# Designing an antibody against a LytTR family protein

The target is a LytTR family DNA-binding domain-containing protein from Gammaproteobacteria.

Target sequence: MVLVDVDDIVWIKASGNTVRLHLADRVHEVRETMSALAARLDPRHFARVHRSAIINVRRVKDIHPWFNGYHVVTMDTGQQLRMSRYQHEAFLKLATLRRED

Starting antibody Fv (each chain numbered sequentially; H: marks heavy-chain residues, L: light-chain residues, and target residues have no prefix): VH: QVQLVQSGAEVKKPGASVKVSCKASGYTFTSHRMHWVRQAPGQGLEWMGTIYPYNGNTNYAQKFQGRVSMTRDTSTSTVYMELSSLRYEDTAVYYCAREKHFLRFGPTISDIHVIAYWGQGTLVTVSS VL: QSVLTQPASVSGSPGQSITISCTGTSSDVVGYGSFSWYQQHPGKAPKLMIYEFSQRASGVSSRFSGSKSGNTASLTISGLQAEDEADYYCFSETLSGYRVFGGGTKLTVL

Here is the predicted structure of the unmutated complex.
Amino acid sequence: MVLVDVDDIVWIKASGNTVRLHLADRVHEVRETMSALAARLDPRHFARVHRSAIINVRRVKDIHPWFNGYHVVTMDTGQQLRMSRYQHEAFLKLATLRRED
Amino acid sequence: QVQLVQSGAEVKKPGASVKVSCKASGYTFTSHRMHWVRQAPGQGLEWMGTIYPYNGNTNYAQKFQGRVSMTRDTSTSTVYMELSSLRYEDTAVYYCAREKHFLRFGPTISDIHVIAYWGQGTLVTVSS
Amino acid sequence: QSVLTQPASVSGSPGQSITISCTGTSSDVVGYGSFSWYQQHPGKAPKLMIYEFSQRASGVSSRFSGSKSGNTASLTISGLQAEDEADYYCFSETLSGYRVFGGGTKLTVL
């Protein structure tokens, strides 16, 4: 049994039949699917940027253009992830829809 | 950092109403439920109710049904607790407190909500 | 009335271990529901110490631990220090959604 503070999740990566929950200082590996996690996480805070990656929008440091309309997302931990062009529009809505922080 | 800043102390007469505010910052206001908990002088903590700022839905302790109203203003990231028909025994410090959300991974995934961040408290004194 | 019963007070000397109990009236009060412990110093807001019976909140000393057995949850403080002198409350959200604090326990460090 693993218990994870949702606010501490930086990003999530699929790994075979498990997923890895990346926090700033540790990784939790759990036997779940990306779809099951996406369904339970608040879509205002978590965005699926790749078939194998979900990011915490509040932990995004920078977004940089890349070729062919793709973007690279840099997390506040330094981790970089590529965002597909189909997911770029949805992510921009989340990144520009500010909530009081 | 999550911050909850409450309105100042109030003195009210029996039969009046009081409205205490709690301004939130350091997080997405609409994403986490806010609780209200009171503490009479020299007494323990008493849960009053909760509000979900996303949609305004509330859940009140039975003791306060009909006397308490919890509301929010998303434009100012502020929740309010109004207690009506005040009595001497309503003299207390009133706290707002925000939930923290955890995922528990066992046979199934479950959501765990824990009261974790507290405002500084607001003393309400009911006296004639 | 509270469905969570705590002793009114406990005491210990510096360096000792003490345990504060919180007993529910039924298994659904101390069972699979959400359960937490709070510390409150005089004049201050409560502080979350333990959640889910045994998980330490961020920044809480490893001297604090929690456990449960049957309908009783326990908060244990090892290596007792003067700063631990405070009131301690258990809190439960039952599966039916009922939410309640225990009556509180005053810890005195002698």

All structures and binding effects described here are predicted, and none has been measured.

## CDR-H3 and its neighbors

What happens with H:L103H and H:F105W? H:Leu103 makes a backbone hydrogen bond with the target's Val4 and rests on Val6. H:Phe105 makes one with Val2 and nestles among Val2, Val4, Leu21, Val30, Glu32 and Leu37.

Result: Predicted affinity is far lower, and the mutant has no reliable pose. A polar histidine may suit these greasy surroundings poorly, or tryptophan may be too bulky.

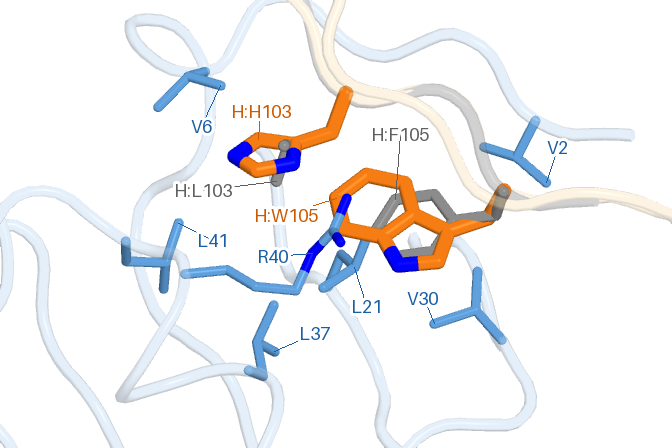
H:F105W and H:L103H near the target's Val2, Val6, Leu21 and Val30, with old side chains gray, new ones orange and target residues blue. These views use one predicted model apiece and draw its polar contacts as dashes; the text counts only contacts that most of the models share.

How does H:L103W fare alongside L:Y51F? H:Leu103 sits on Val6, while the framework residue L:Tyr51 lies against Leu3.

Result: Predicted affinity is about the same, so the starting sequence remains the working design. Tryptophan keeps the backbone bond and also reaches Ile9, Ile12, Leu21, Leu37, Arg40 and Leu41, while L:Phe51 still covers Leu3. Two hydrogen bonds to Arg44 disappear, perhaps offsetting the extra packing.

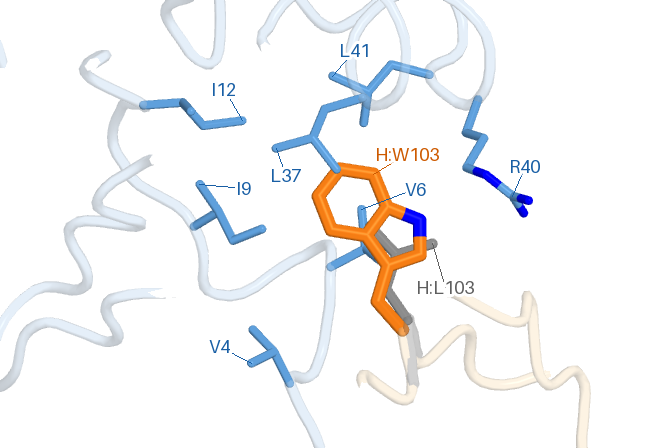
H:L103W with the target's Val6, Ile9, Ile12, Leu37 and Leu41.

What about H:Y54V with H:L103E? H:Tyr54, in CDR-H2, leans on Arg44, and H:Leu103 contacts Val4 and Val6.

Result: The pair is computed to be strongly unfavorable, and the model cannot place the antibody with confidence. Burying a charge among hydrophobic residues is a likely cost, though losing the tyrosine may contribute.

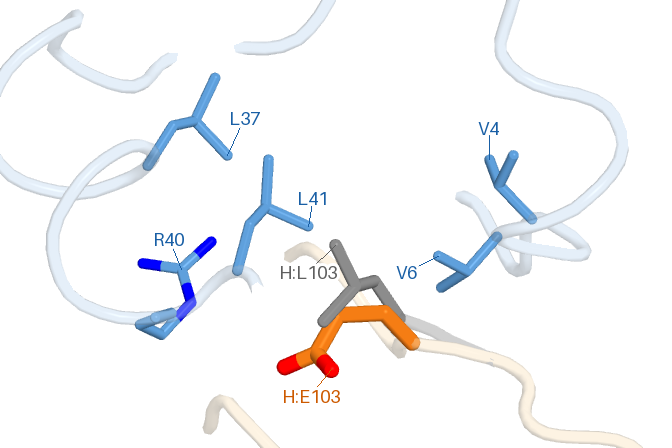
H:L103E near the target's Val4, Val6, Leu37 and Leu41.

What do H:I109S and H:D111N do? H:Ile109 touches Glu32 and Arg40, hydrogen bonding to the latter through its backbone. H:Asp111 forms a salt bridge with Arg40.

Result: The pair is computed to be roughly neutral and is not kept. Serine only grazes the target, but asparagine hydrogen bonds to Arg40, as do the backbones of H:Arg104 and H:Ser110. These substitute partners may compensate for the salt bridge.

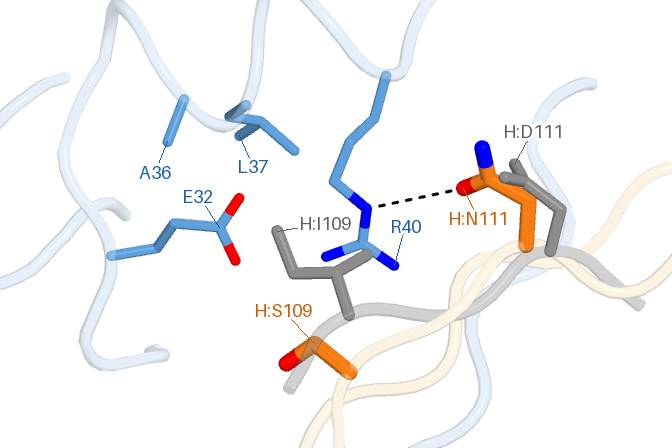
H:I109S and H:D111N beside the target's Glu32 and Arg40.

Where do H:R104Y and H:I109K lead? H:Arg104 lies across Met1 and Leu3, and H:Ile109 across Glu32 and Arg40.

Result: Predicted binding is essentially unchanged, and the working design stays. The pose shifts, with tyrosine still covering Met1 and Leu3 and adding a backbone bond to Arg40, while lysine finds no lasting partner. Position 104 may supply surface more than charge.

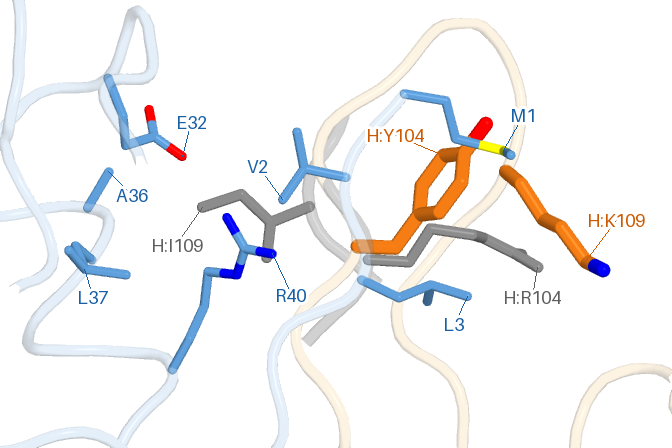
H:R104Y and H:I109K with the target's Met1, Leu3, Glu32 and Arg40.

## CDR-H1 and the target's arginines

What follows from H:G26I and H:Y27S? Both original residues only brush the target's Arg58.

Result: The pair is predicted to strengthen binding, and this mutant becomes the working design. H:Ser27 sits against Arg58 and hydrogen bonds to it through both backbone and side chain, whereas H:Ile26 makes no stable contact. H:His32 gains a bond to Asp7, and H:Ser31 loses one to Arg44. A small hydroxyl side chain plausibly lets the loop approach Arg58, although neither change is tested alone.

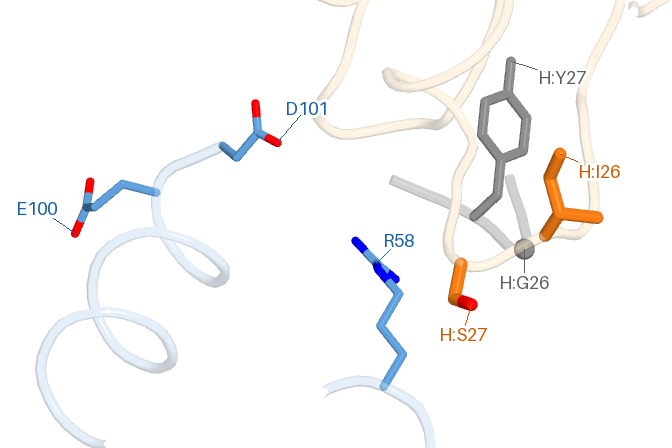
H:Y27S and H:G26I near the target's Arg58, Glu100 and Asp101.

How do H:T30H and H:S110Y compare? In the working design, H:Thr30 hydrogen bonds to the target's Asp101, and H:Ser110 skims Arg40.

Result: Predicted affinity is lower. Histidine trades the Asp101 bond for contact with Arg44, and tyrosine still only skims Arg40. The lost bond may be the cost, with little gained from the added bulk.

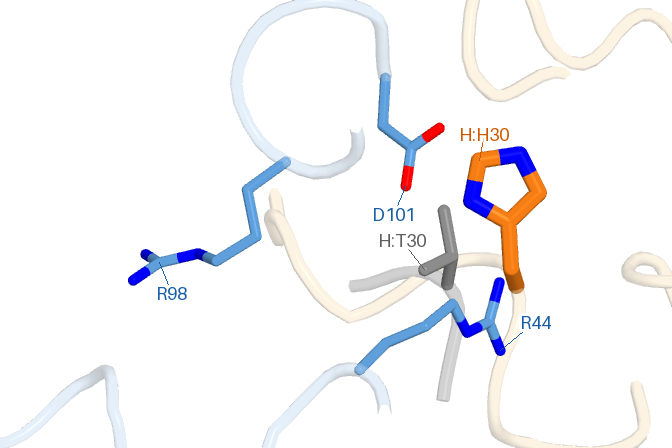
H:T30H among the target's Arg44, Arg98 and Asp101.

## The target's N-terminal strand and its surroundings

What is the effect of H:L103V with H:F105L? H:Leu103 covers Val6, and H:Phe105 fills the pocket lined by Val2, Val4, Leu21, Val30, Glu32 and Leu37.

Result: The changes are predicted to weaken binding greatly. Both backbone bonds survive, and valine still meets Val6. H:Leu105 picks up His28 but loses Glu32 and Leu37, suggesting that hydrophobicity is not enough without the ring's shape and reach.

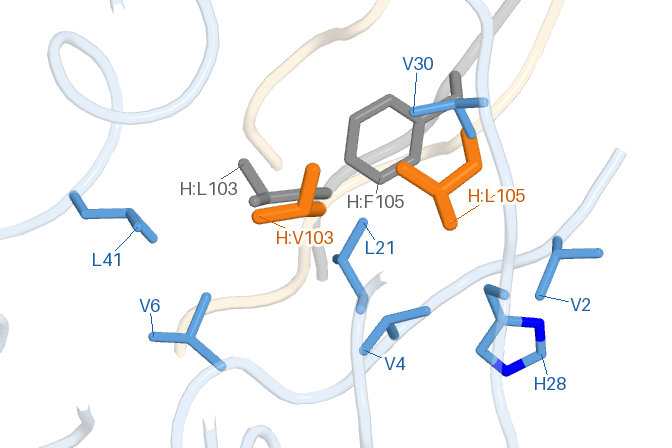
H:F105L and H:L103V with the target's Val2, Val4, Val6, Leu21, His28 and Val30.

What comes of H:H101R and H:D111L? H:His101 rests on Val6 and pairs with its backbone, while H:Asp111 bridges to Arg40.

Result: This mutant is computed to be unfavorable. Arginine keeps the Val6 contacts and forms a salt bridge with Asp7, but H:Arg98 loses its own bridge there. Leucine cannot hydrogen bond to Arg40 with its side chain, as aspartate and asparagine can. In effect, one bridge seems to be swapped and another lost.

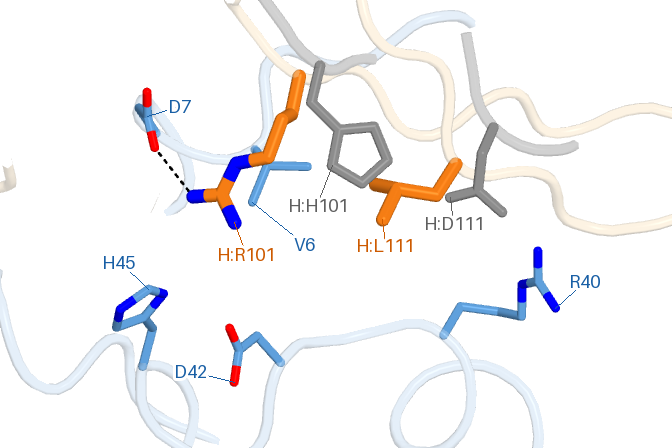
H:H101R and H:D111L near the target's Val6, Asp7 and Arg40.

## CDR-H1 and the tip of CDR-H3

What if H:S27Y is combined with H:G106S? H:Ser27 hydrogen bonds to Arg58, and H:Gly106 lightly touches Met1.

Result: Binding is predicted to weaken. The restored tyrosine contacts the target's His45, Arg58 and Arg98, but its only hydrogen bond runs from its backbone to His45. H:Ser106 has no steady partner, and the H:His32 bond to Asp7 disappears. This supports a role for H:Ser27, though replacing a flexible glycine could also hurt.

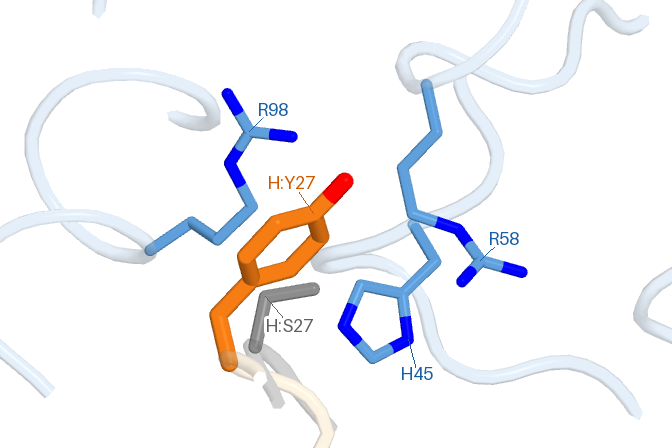
H:S27Y with the target's His45, Arg58 and Arg98, the old binder overlaid on the new pose.

## CDR-H2 and the strand-facing residues

How does the antibody respond to H:Y52F and H:R104G? H:Tyr52 hardly reaches Arg44, while H:Arg104 covers Met1 and Leu3.

Result: The mutant has lower predicted affinity. H:Phe52 makes no lasting contact, and glycine only brushes the start of the strand. Since tyrosine was tolerated at 104, the loss of a large side chain is a reasonable explanation.

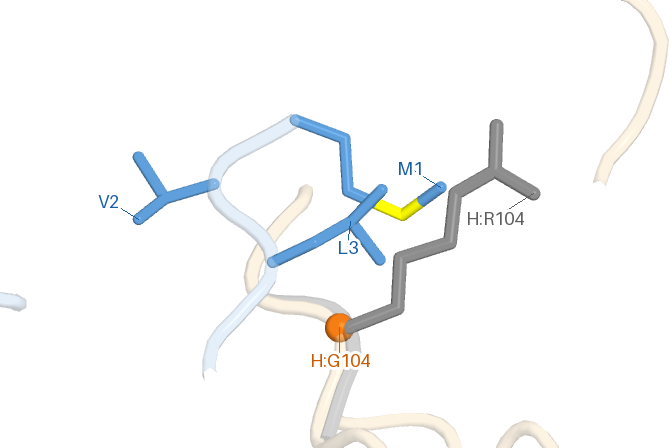
H:R104G beside the target's Met1, Val2 and Leu3.

What happens with H:R98I and H:F102D? H:Arg98 forms a salt bridge with Asp7, and H:Phe102 lies over Val4 and Asp5.

Result: Together they are computed to be unfavorable. Isoleucine loses hold of the target. Aspartate touches Leu3 and Val4 but brings a negative charge close to Asp5, which also loses its bridge with H:Lys100. Repulsion and the missing Asp7 bridge could both contribute.

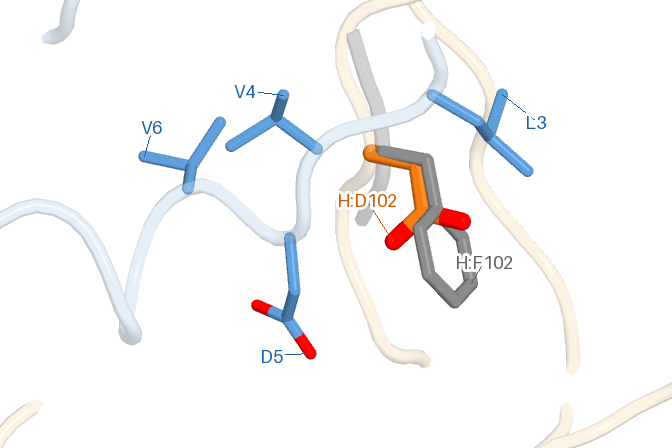
H:F102D along the target's Leu3, Val4, Asp5 and Val6.

How do H:H101I and H:F105M play out? H:His101 contacts Val6, and H:Phe105 occupies the pocket next to Val2.

Result: Predicted affinity is much lower. Isoleucine preserves the Val6 contacts, but methionine reaches only Val2, Val4 and Leu21, giving up Val30, Glu32 and Leu37. As with leucine, an incompletely filled pocket is the likely problem.

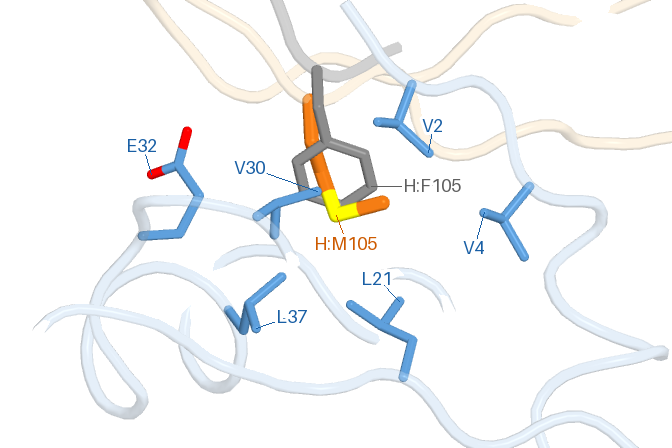
H:F105M among the target's Val2, Val4, Leu21, Val30, Glu32 and Leu37.

What do H:Y52R and H:F105R bring? H:Tyr52 sits at the fringe of Arg44, and H:Phe105 is in its largely hydrophobic pocket.

Result: The pair is predicted to weaken binding sharply. H:Arg52 has no stable partner. H:Arg105 keeps its backbone bond and adds a hydrogen bond to the backbone of Glu29, but packs against only Val2 and Val30. That polar contact probably cannot repay the lost burial.

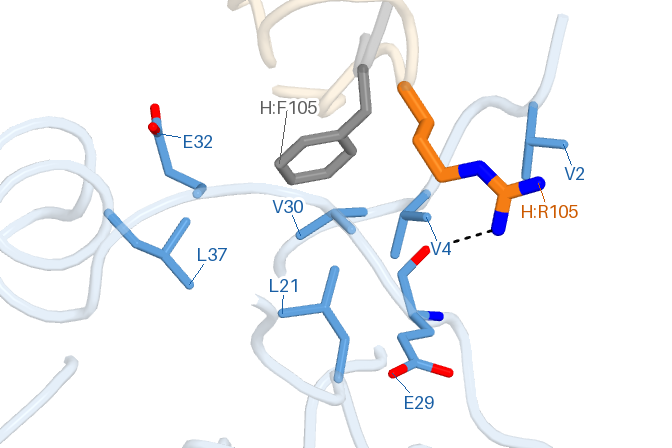
H:F105R with the target's Val2, Leu21, Glu29, Val30 and Leu37.

What about H:Y52E with H:F102M? H:Tyr52 makes only glancing contact with Arg44, and H:Phe102 covers Val4 and Asp5.

Result: Predicted affinity is higher, and both changes enter the working design. Methionine spans Leu3, Val4 and Asp5, perhaps because a flexible, uncharged chain follows the strand well. H:Thr28 gains a bond to Asp7, while H:Lys100 loses its Asp5 bridge. H:Glu52 makes no steady contact, but a longer-range attraction to Arg44 is possible, so the credit cannot be divided.

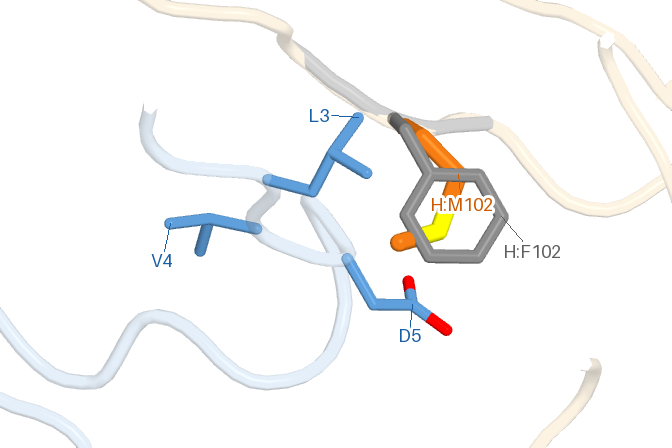
H:F102M along the target's Leu3, Val4 and Asp5.

## Around Arg40 and Leu41

Where do H:F29M and H:I109G take the design? H:Phe29 has no regular contact with the target, while H:Ile109 touches Glu32 and Arg40.

Result: The pair is computed to be favorable and joins the working design. Neither new residue holds the target, so direct contacts do not explain the gain. The loops may settle differently, since H:Leu103 now reaches Arg40 and Leu41, and the H:Thr30 backbone bonds to Arg44. The bond from H:Thr28 to Asp7 is lost.

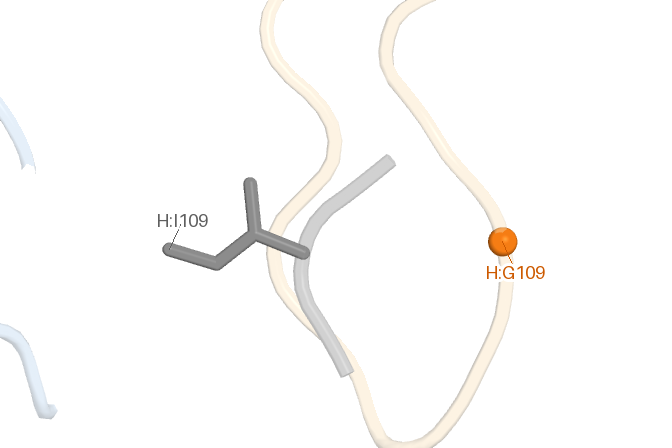
H:I109G, with the old binder overlaid on the new pose and no target residue near enough to draw.

How does H:L103W fare with L:Y51L? H:Leu103 now packs against Val6, Arg40 and Leu41, and L:Tyr51 against Leu3.

Result: This mutant is computed to be highly unfavorable. Tryptophan again reaches Ile9, Ile12, Leu21 and Leu37, but both L:Leu51 and H:Ile112 lose Leu3, and backbone bonds to Arg40 and Arg44 disappear. Tryptophan was tolerated alongside L:Phe51, which points to the missing light-chain ring. However, the working design has since changed and may accommodate bulk less well.

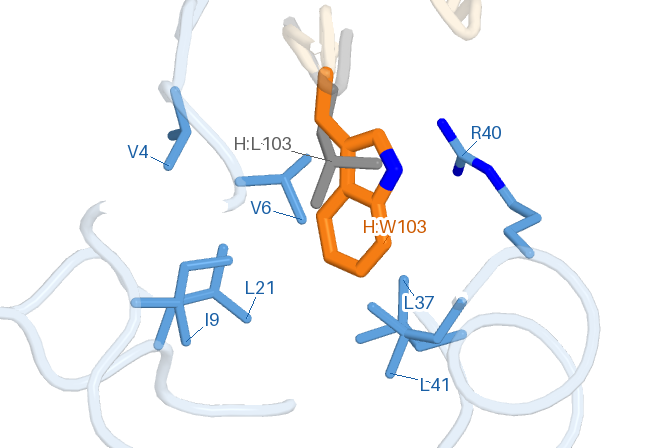
H:L103W with the target's Val6, Ile9, Leu21, Leu37, Arg40 and Leu41.

What is the effect of H:T30V and H:L103F? H:Thr30 bonds to Arg44 through its backbone, and H:Leu103 lies against Val6, Arg40 and Leu41.

Result: Predicted affinity is far lower. Valine loses the Arg44 bond, while phenylalanine adds Ile9 and Leu37, and H:Lys100 regains its Asp5 bridge. The contacts do not readily explain so large a drop; the lost bond or crowding by the ring may be involved.

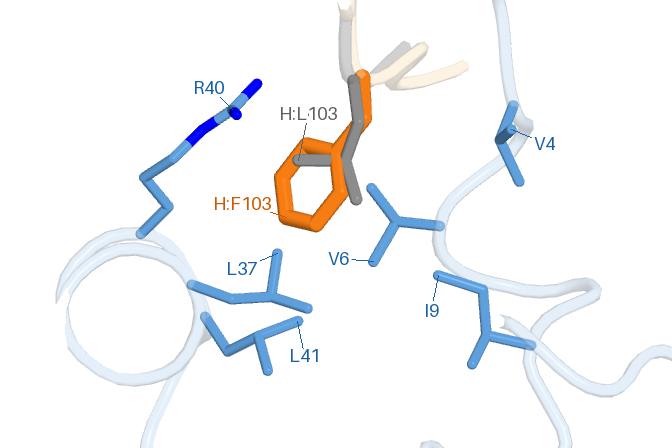
H:L103F with the target's Val6, Ile9, Leu37, Arg40 and Leu41.

## What this target wants

The best design carries H:G26I, H:Y27S, H:F29M, H:Y52E, H:F102M and H:I109G. Its predicted affinity is far higher than that of the starting antibody, and its interface is modelled with confidence.

Final sequence: VH: QVQLVQSGAEVKKPGASVKVSCKASISTMTSHRMHWVRQAPGQGLEWMGTIEPYNGNTNYAQKFQGRVSMTRDTSTSTVYMELSSLRYEDTAVYYCAREKHMLRFGPTGSDIHVIAYWGQGTLVTVSS VL: QSVLTQPASVSGSPGQSITISCTGTSSDVVGYGSFSWYQQHPGKAPKLMIYEFSQRASGVSSRFSGSKSGNTASLTISGLQAEDEADYYCFSETLSGYRVFGGGTKLTVL

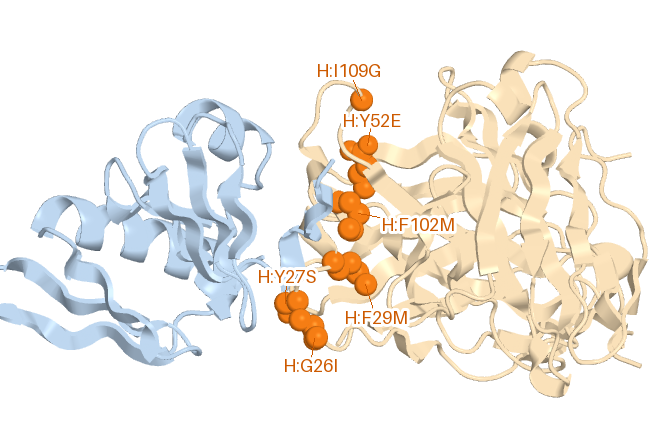
The whole final complex, with the target pale blue, the binder pale orange and side chains that differ from the start shown as orange spheres.

The predictions favor a CDR-H3 that runs along the target's N-terminal strand, with the backbones of H:His101, H:Leu103 and H:Phe105 bonding to Val6, Val4 and Val2. Phenylalanine looks best at 105, where every replacement comes with a large predicted loss, though always beside a second change. Leucine is the safest choice at 103. The strand also appears to want a flexible, uncharged residue such as H:Met102, a large side chain at heavy-chain 104 and an aromatic ring at light-chain 51 to cover Leu3.

Around that core, the predictions favor polar partners: H:Ser27 for Arg58, H:Thr30 for Arg44, H:Ser31 for Asp42 and His45, H:Arg98 and H:His32 for Asp7, and aspartate or asparagine at heavy-chain 111 for Arg40. Heavy-chain 109 seems to need no side chain at all.

They argue against charged residues at heavy-chain 103 and 105, a negative charge beside Asp5, and adding bulk simply to touch more of the target.